# Designing a minibinder against the PNKP phosphatase domain

How do you grip a surface made mostly of loops and crowded with charge? This site on a polynucleotide kinase PNKP phosphatase domain-containing protein mixes arginines with acidic side chains, so a charged group that finds a partner can easily meet a repelling neighbor too. Exposed aromatic rings offer some nonpolar footing.

Target sequence: MNTLLPAAVLVDIDGTLAARVTDRSPYDWHRVGEDAPVAAVVTVVRALHAAGHRIVVVSGRDDECRRQTESWLTHHLDVPYDELLMRRARDNRRDAVVKRELYKRHIRDRYDVQFVLDDRDQVVRMWRELGLVCFQVAPGNF

Starting binder, 78 residues: MREVTAEEFKAMSAEERAEVLWEYLEAEGFEDIDSAFRILHRYLGEFGVNGARAYKQFEGKVFTIEDLRRYVEALAAA

Predicted complex (target, then binder):
Amino acid sequence: MNTLLPAAVLVDIDGTLAARVTDRSPYDWHRVGEDAPVAAVVTVVRALHAAGHRIVVVSGRDDECRRQTESWLTHHLDVPYDELLMRRARDNRRDAVVKRELYKRHIRDRYDVQFVLDDRDQVVRMWRELGLVCFQVAPGNF
Amino acid sequence: MREVTAEEFKAMSAEERAEVLWEYLEAEGFEDIDSAFRILHRYLGEFGVNGARAYKQFEGKVFTIEDLRRYVEALAAA
């Protein structure tokens, strides 16, 4: 672990920061702006940022909805985040595979990751296999 | 794989839609059920078809290829 890197927390969106509250499916990318913030998670992330942690958002959302996701984060999270890392369009691999790749390419050598907030069982397992502490914030058997 | 416009897809019967969706699954290749869902819903989005009700009906209930075929049929009927 390189203590010269800035301390960061990784934060998932769907099922962590945001909840579906309309009739959209999780794949209706252009409707992500309809989602409600999960108040408890937003509160914790704001507190972590105020305590000096960098916030790195890591999402399995298709980057086709990057603009809508950025708008949502600005409106509902309302704290600076260092990066929004997303699945590339047409990448149909499992969430755990995509997020492991994003970690290795963009996070591992740039941040001292303190822990991760995520909800999905397969992804939580992947974070822990990488040796990271992961707080599973909601039921994730899907 | 055939190229189908959103207008053409919506004009098809449910059986024709299911055949098209299955052909797209096979052409894309999928690793597991999660990959298959992602492919299917991308194409539904391109066609302007709302798959949310079928997703809610089948969420957590698709484990086999036979289950996936039933899901494709439900999406095609939407």

All structures and binding effects here are inferred by computation, not observed. Each design mutates the parent sequence, meaning the best binder so far, and is compared with it. Mutated residues belong to the binder, and the partners they touch belong to the target.

## Design 1: Ala52→Lys and Tyr55→Arg

In the binder's fourth helix, Ala52 grazes the target's Asp23, Arg24 and Ser25, while Tyr55 rests on Ser25, Pro26 and Tyr27. The mutant is a poorer predicted binder, with no reliable pose. Losing the ring and adding positive charge near Arg24 could both hurt.

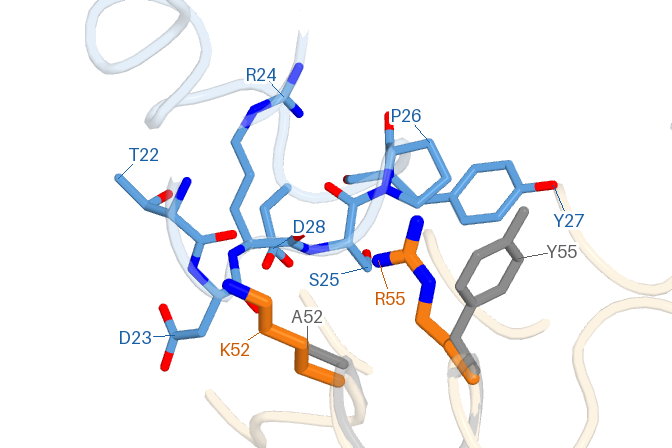
Ala52→Lys and Tyr55→Arg overlaid on the parent pose near target Asp23 through Tyr27, with old side chains gray, new ones orange and target residues blue. Each close-up shows one of several predicted models, with close polar atoms joined by dashes; the description keeps to bonds found in a majority of the models.

## Design 2: Asp34→Trp and Arg38→Asp

In the third helix, Asp34 forms a salt bridge with target Arg120. Arg38 packs against Tyr27 and Arg87 and pairs with Asp95, despite the nearby positive charges of Arg87 and Arg120. The predicted effect is negative, and the binder's placement becomes uncertain. Removing both salt bridges is a plausible cause.

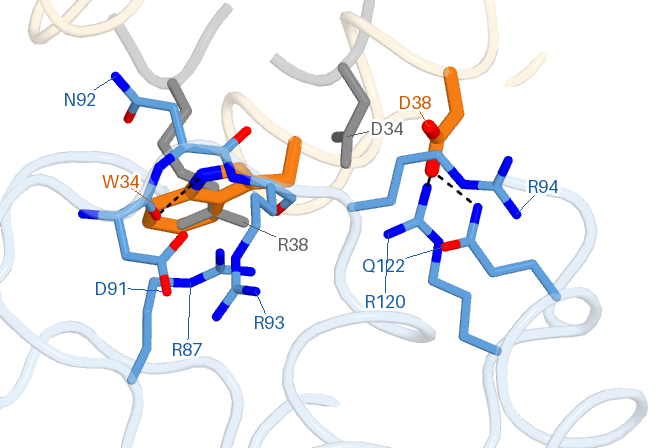
Asp34→Trp and Arg38→Asp with target Arg87, Asn92 and Arg120.

## Design 3: Phe37→Ala and Tyr55→Phe

Both original rings contact target Tyr27, and Tyr55 also covers Ser25 and Pro26. Predicted binding is about the same. Ala37 still reaches Tyr27, while Phe55 keeps only Ser25 and Pro26. Neither the ring at 37 nor the hydroxyl at 55 seems essential here.

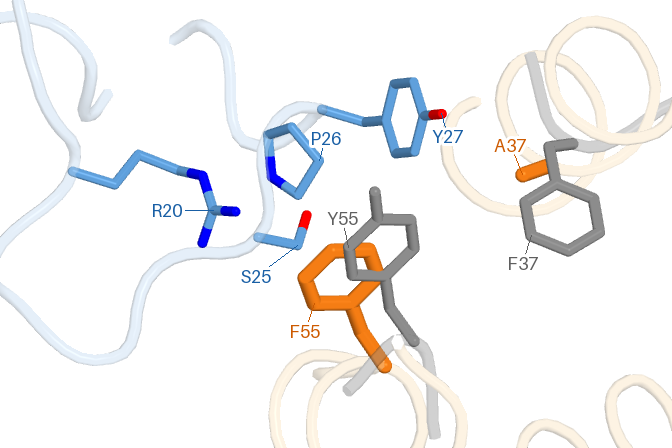
Phe37→Ala and Tyr55→Phe beside target Ser25, Pro26 and Tyr27.

## Design 4: Ser35→Gln and Arg38→Met

Ser35 hydrogen-bonds to the backbone of target Asn92, and Arg38 lies against Tyr27 and Arg87. The score is essentially unchanged. Gln35 only brushes Asn92 and Arg93, but Met38 packs on Tyr27, Arg87 and Asn92. Methionine may preserve the long side chain's packing while shedding attraction and repulsion alike.

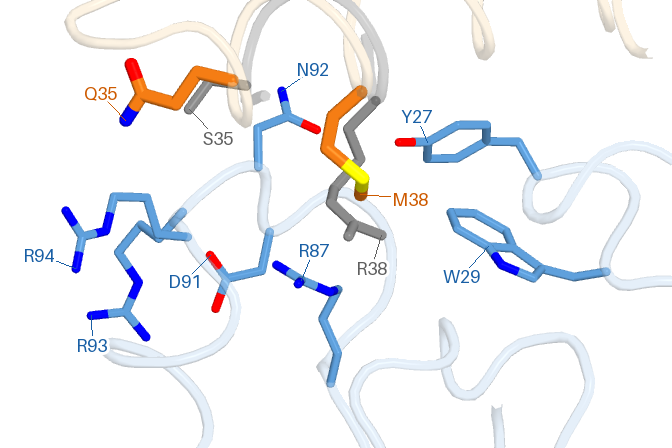
Ser35→Gln and Arg38→Met near target Tyr27, Arg87 and Asn92.

## Design 5: Glu31→Arg and Asp32→Asn

In the loop before the third helix, Glu31 skims target Arg93 and Arg94, and Asp32 leans on Arg94. This design is predicted to bind more weakly and has no dependable pose. Turning an acidic pair net positive probably suits those arginines badly.

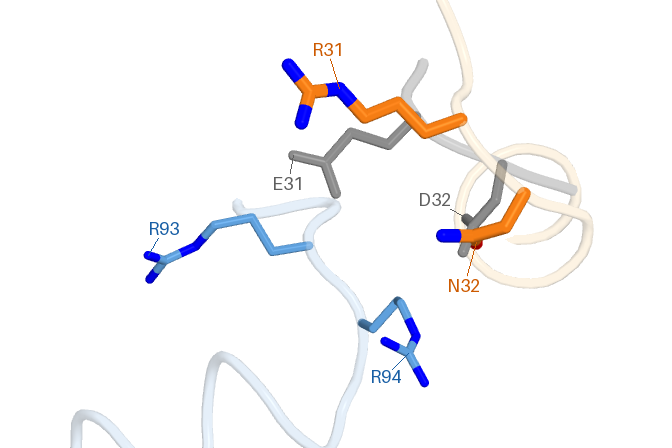
Glu31→Arg and Asp32→Asn facing target Arg93 and Arg94.

## Design 6: Glu31→Leu and Ile39→His

Glu31 lies at the fringe of target Arg93 and Arg94, and Ile39 packs against Asn92. The result is inferior by the score, with the docking unresolved. Either the lost negative charge or the swap of an aliphatic group for a polar ring could be responsible.

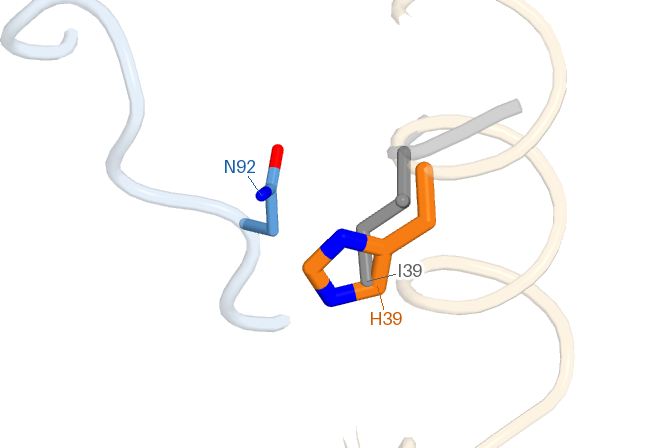
Ile39→His next to target Asn92.

## Design 7: Asp34→Trp and His41→Leu

Asp34 pairs with target Arg120, and His41 sits against Tyr27. Predicted binding weakens, and no convincing complex emerges. Both designs containing Trp34 lose ground, suggesting that bulk cannot replace the acid, although neither tests it alone.

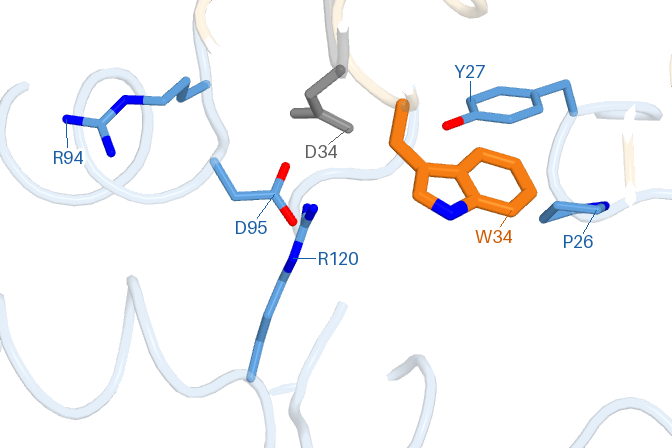
Asp34→Trp among target Arg94, Asp95 and Arg120.

## Design 8: Arg38→Gln and Ile39→Val

Arg38 spans target Tyr27, Arg87 and Asp95, while Ile39 touches Asn92. The pair gives a poorer predicted binder whose position is unclear. Both replacements are smaller, so they may leave this patch underpacked.

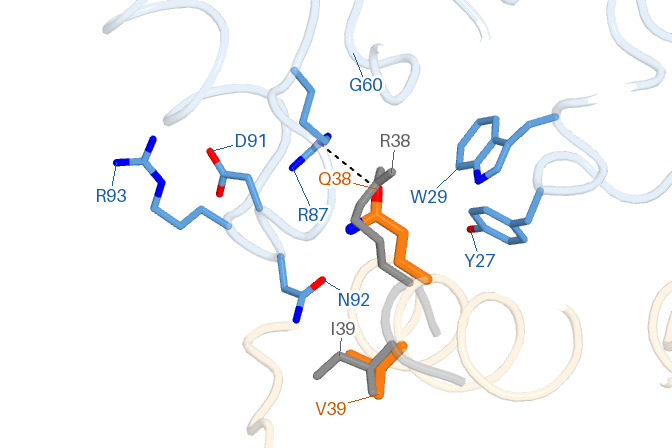
Arg38→Gln and Ile39→Val near target Tyr27, Arg87 and Asn92.

## Design 9: Arg38→Asp and Ile39→His

These mutations again alter the binder's contacts with target Tyr27, Arg87, Asp95 and Asn92. The predicted effect is negative, without a trustworthy pose. Aspartate might seem a natural partner for Arg87, but it is short and could repel Asp95. His39 may contribute too.

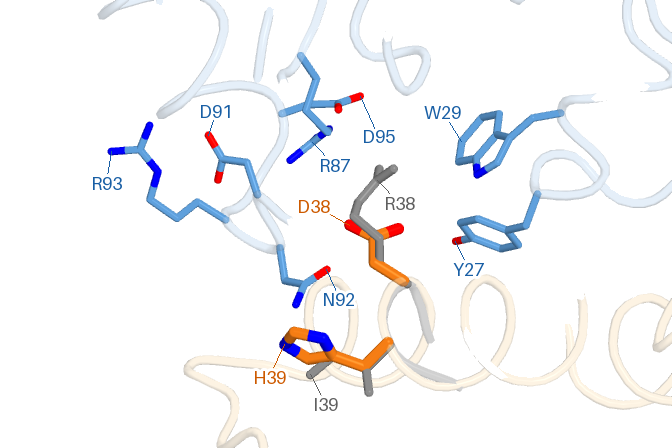
Arg38→Asp and Ile39→His overlaid on the parent pose by target Arg87, Asn92 and Asp95.

## Design 10: Arg38→Glu and Arg42→Lys

Arg38 bridges to target Asp95, and Arg42 hydrogen-bonds to Asn92 near the like-charged Arg90. By the score this design is inferior, and its binding mode is unsettled. A longer acid at 38 may face the same repulsion, and lysine may not reproduce arginine's hydrogen bonding.

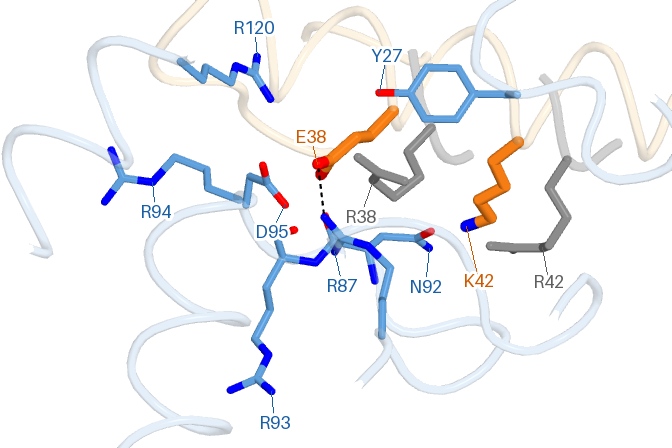
Arg38→Glu and Arg42→Lys with target Arg87, Asn92 and Asp95.

## Design 11: Asp34→Glu and Ala52→Thr

Asp34 holds target Arg120, while Ala52 hardly reaches Asp23, Arg24 and Ser25. This design is predicted to bind more tightly and becomes the parent sequence. Glu34 keeps the salt bridge, though it approaches the like-charged Asp95. Thr52 hydrogen-bonds to Asp28, and the binder's Lys56 now packs on Asp23. The added hydroxyl and the longer acid could each help.

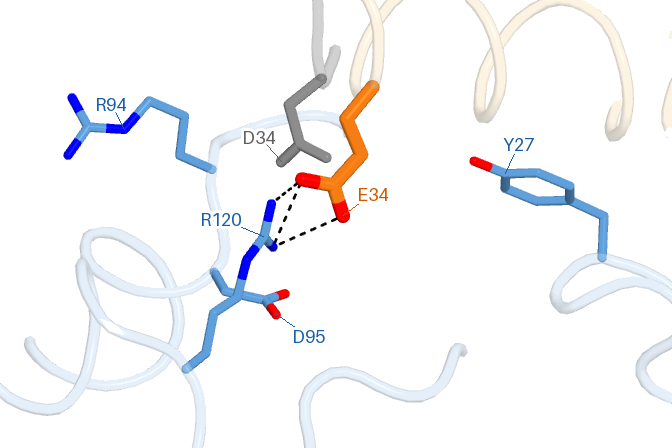
Asp34→Glu with target Arg94, Asp95 and Arg120.

## Design 12: Arg38→Glu and Glu46→Tyr

In the new parent, Arg38 packs on target Arg87 and Asn92, and Glu46 forms a salt bridge with Arg90. The mutant is a far poorer predicted binder and cannot be placed reliably. Tyrosine gives up that ion pair. Since Arg38 no longer pairs with Asp95, any cost there may involve packing.

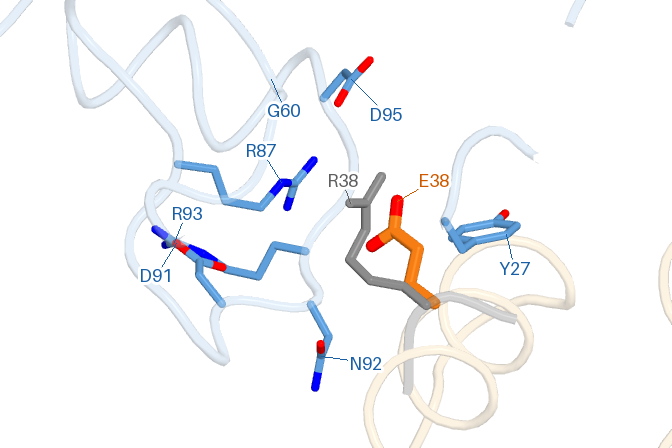
Arg38→Glu overlaid on the parent pose near target Arg87, Asn92 and Asp95.

## Design 13: Arg38→Lys and Ile39→Glu

Both original residues press against target Asn92, and Arg38 also meets Arg87. The predicted effect is strongly negative, leaving no credible pose. Keeping a positive charge at 38 is not enough in this combination, perhaps because glutamate puts a charge where isoleucine provides nonpolar packing.

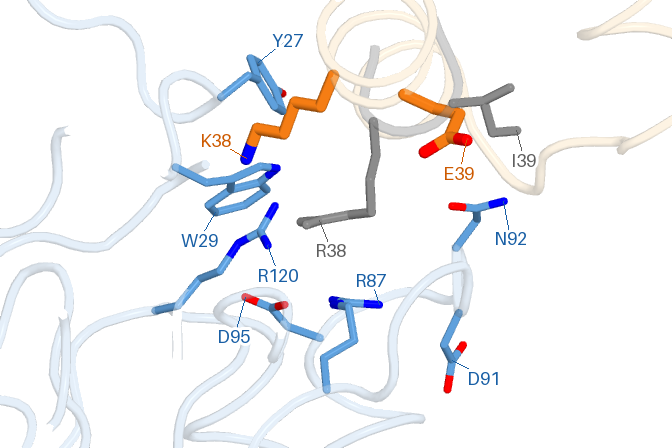
Arg38→Lys and Ile39→Glu overlaid on the parent pose beside target Arg87, Asp91 and Asn92.

## Design 14: Glu28→Arg and Glu31→Pro

Glu28, in the second helix, hydrogen-bonds to target Asn92, and Glu31 now packs on Arg94. This design is predicted to bind much more weakly, in an undetermined orientation. It removes acids facing an arginine-rich loop, and proline may also distort the binder's backbone.

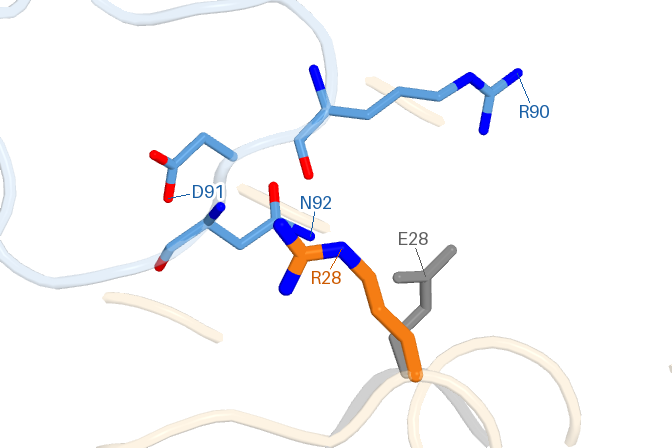
Glu28→Arg overlaid on the parent pose near target Arg90, Asp91 and Asn92.

## Design 15: Asp32→His and Gly45→Phe

Asp32 now only grazes target Arg94, and Gly45, in the third helix, has no lasting contact. The design is superior by the score, and both mutations carry forward. His32 packs on Arg94, while Phe45 reaches Trp29 and Glu64. The rings probably bury additional surface, and replacing glycine may also steady the helix.

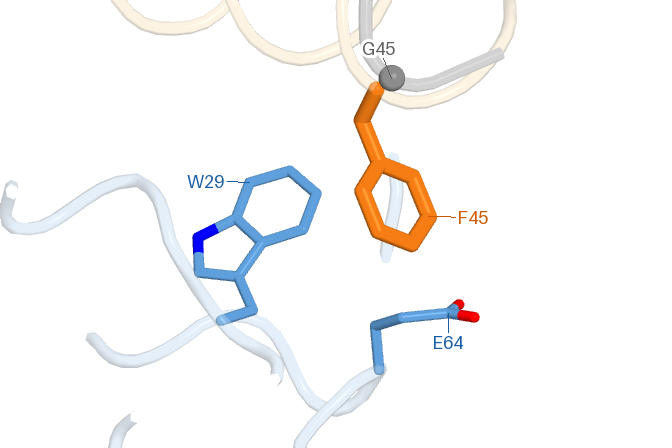
Gly45→Phe with target Trp29 and Glu64.

## Design 16: Phe30→Tyr and Asn50→Ser

Both positions lie in binder loops without steady target contact. The mutant is a better predicted binder and takes over as the parent sequence. Neither new residue engages the target, although the binder's Lys56 loses an unfavorable approach to target Arg20. Direct contacts do not explain the gain.

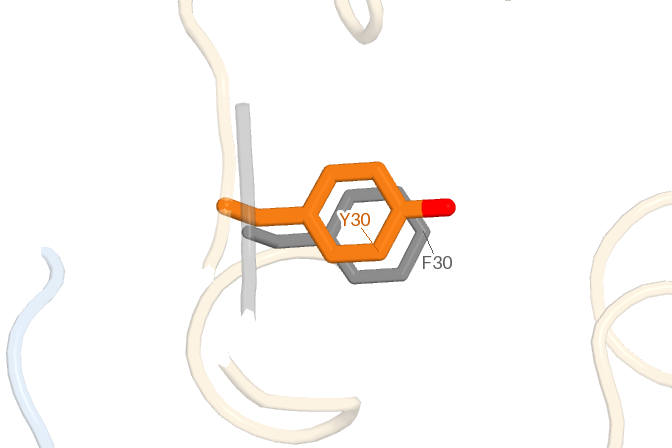
Phe30→Tyr, with no target residue close enough to draw.

## Design 17: Phe37→Met and Arg38→Ala

Phe37 rests on target Tyr27, and Arg38 on Arg87 and Asn92. The predicted effect is large and negative. Met37 keeps its contact, but Ala38 scarcely reaches Tyr27 and Asn92. The binder's Arg42 loses its salt bridge to target Glu64, and Phe45 loses its packing there. Since an earlier parent tolerates alanine at 37, the truncation at 38 is the likelier cause.

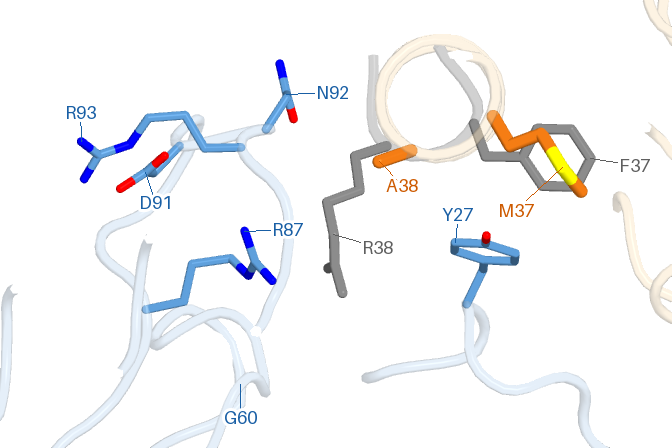
Phe37→Met and Arg38→Ala near target Tyr27, Arg87 and Asn92.

## Design 18: Glu3→Lys and Phe37→Lys

Glu3, near the binder's N-terminus, has no steady partner, while Phe37 packs on target Tyr27. This design is far inferior by the score. Lys3 stays out of contact and Lys37 makes only glancing contact with Tyr27, though the binder's Tyr55 gains a hydrogen bond to target Arg20. A charge at 37 probably suits this aromatic patch poorly, but an indirect effect of Lys3 remains possible.

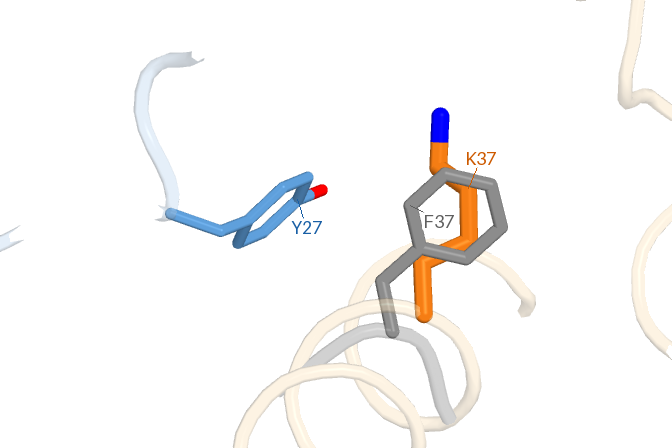
Phe37→Lys beside target Tyr27.

## The resulting binder

Design 16 is the best overall, carrying Phe30→Tyr, Asp32→His, Asp34→Glu, Gly45→Phe, Asn50→Ser and Ala52→Thr. It is a far better predicted binder than the starting sequence, and its interface is modelled with confidence.

Final sequence: MREVTAEEFKAMSAEERAEVLWEYLEAEGYEHIESAFRILHRYLFEFGVSGTRAYKQFEGKVFTIEDLRRYVEALAAA

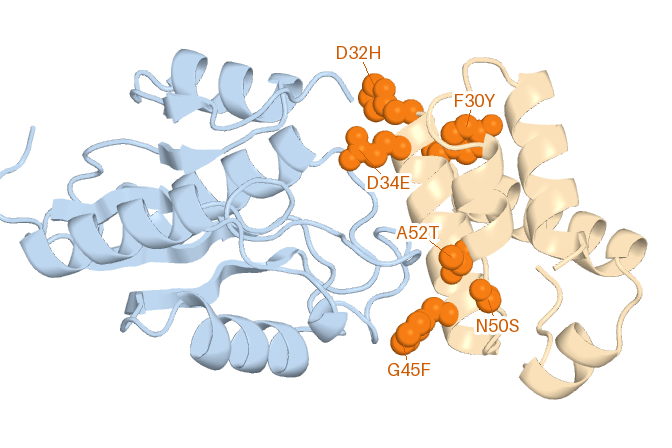
The final complex, with the target pale blue, the binder pale orange and side chains that differ from the start shown as orange spheres.

## What this target wants from a binder

The predictions favor a third helix that combines packing with well-placed charges. Position 34 suits an acid: glutamate pairs with target Arg120, packs on Arg94 and hydrogen-bonds to Gln122 and the Asp95 backbone. The binder's Arg42 pairs with target Asp62 and Glu64, and its Glu46 with Arg90.

Between those charges, position 38 appears to need a long side chain, arginine or possibly methionine, against target Arg87 and Asn92. The binder's Ser35 and Ile39 also hold Asn92. Target Tyr27 is covered by His41, Tyr55 and a preferably nonpolar residue at 37.

At the edges, the models favor rings at 32 and 45 for target Arg94 and Trp29, and a small hydrogen-bond donor at 52 for Asp28. The binder's Glu59 adds a salt bridge to target Arg20.

The predictions argue against tryptophan at 34, lysine at 37, acidic or tiny residues at 38, replacing Ile39, and removing the acids at 28, 31 and 46. Every mutation was tested with a partner, so these preferences remain inferences from combinations.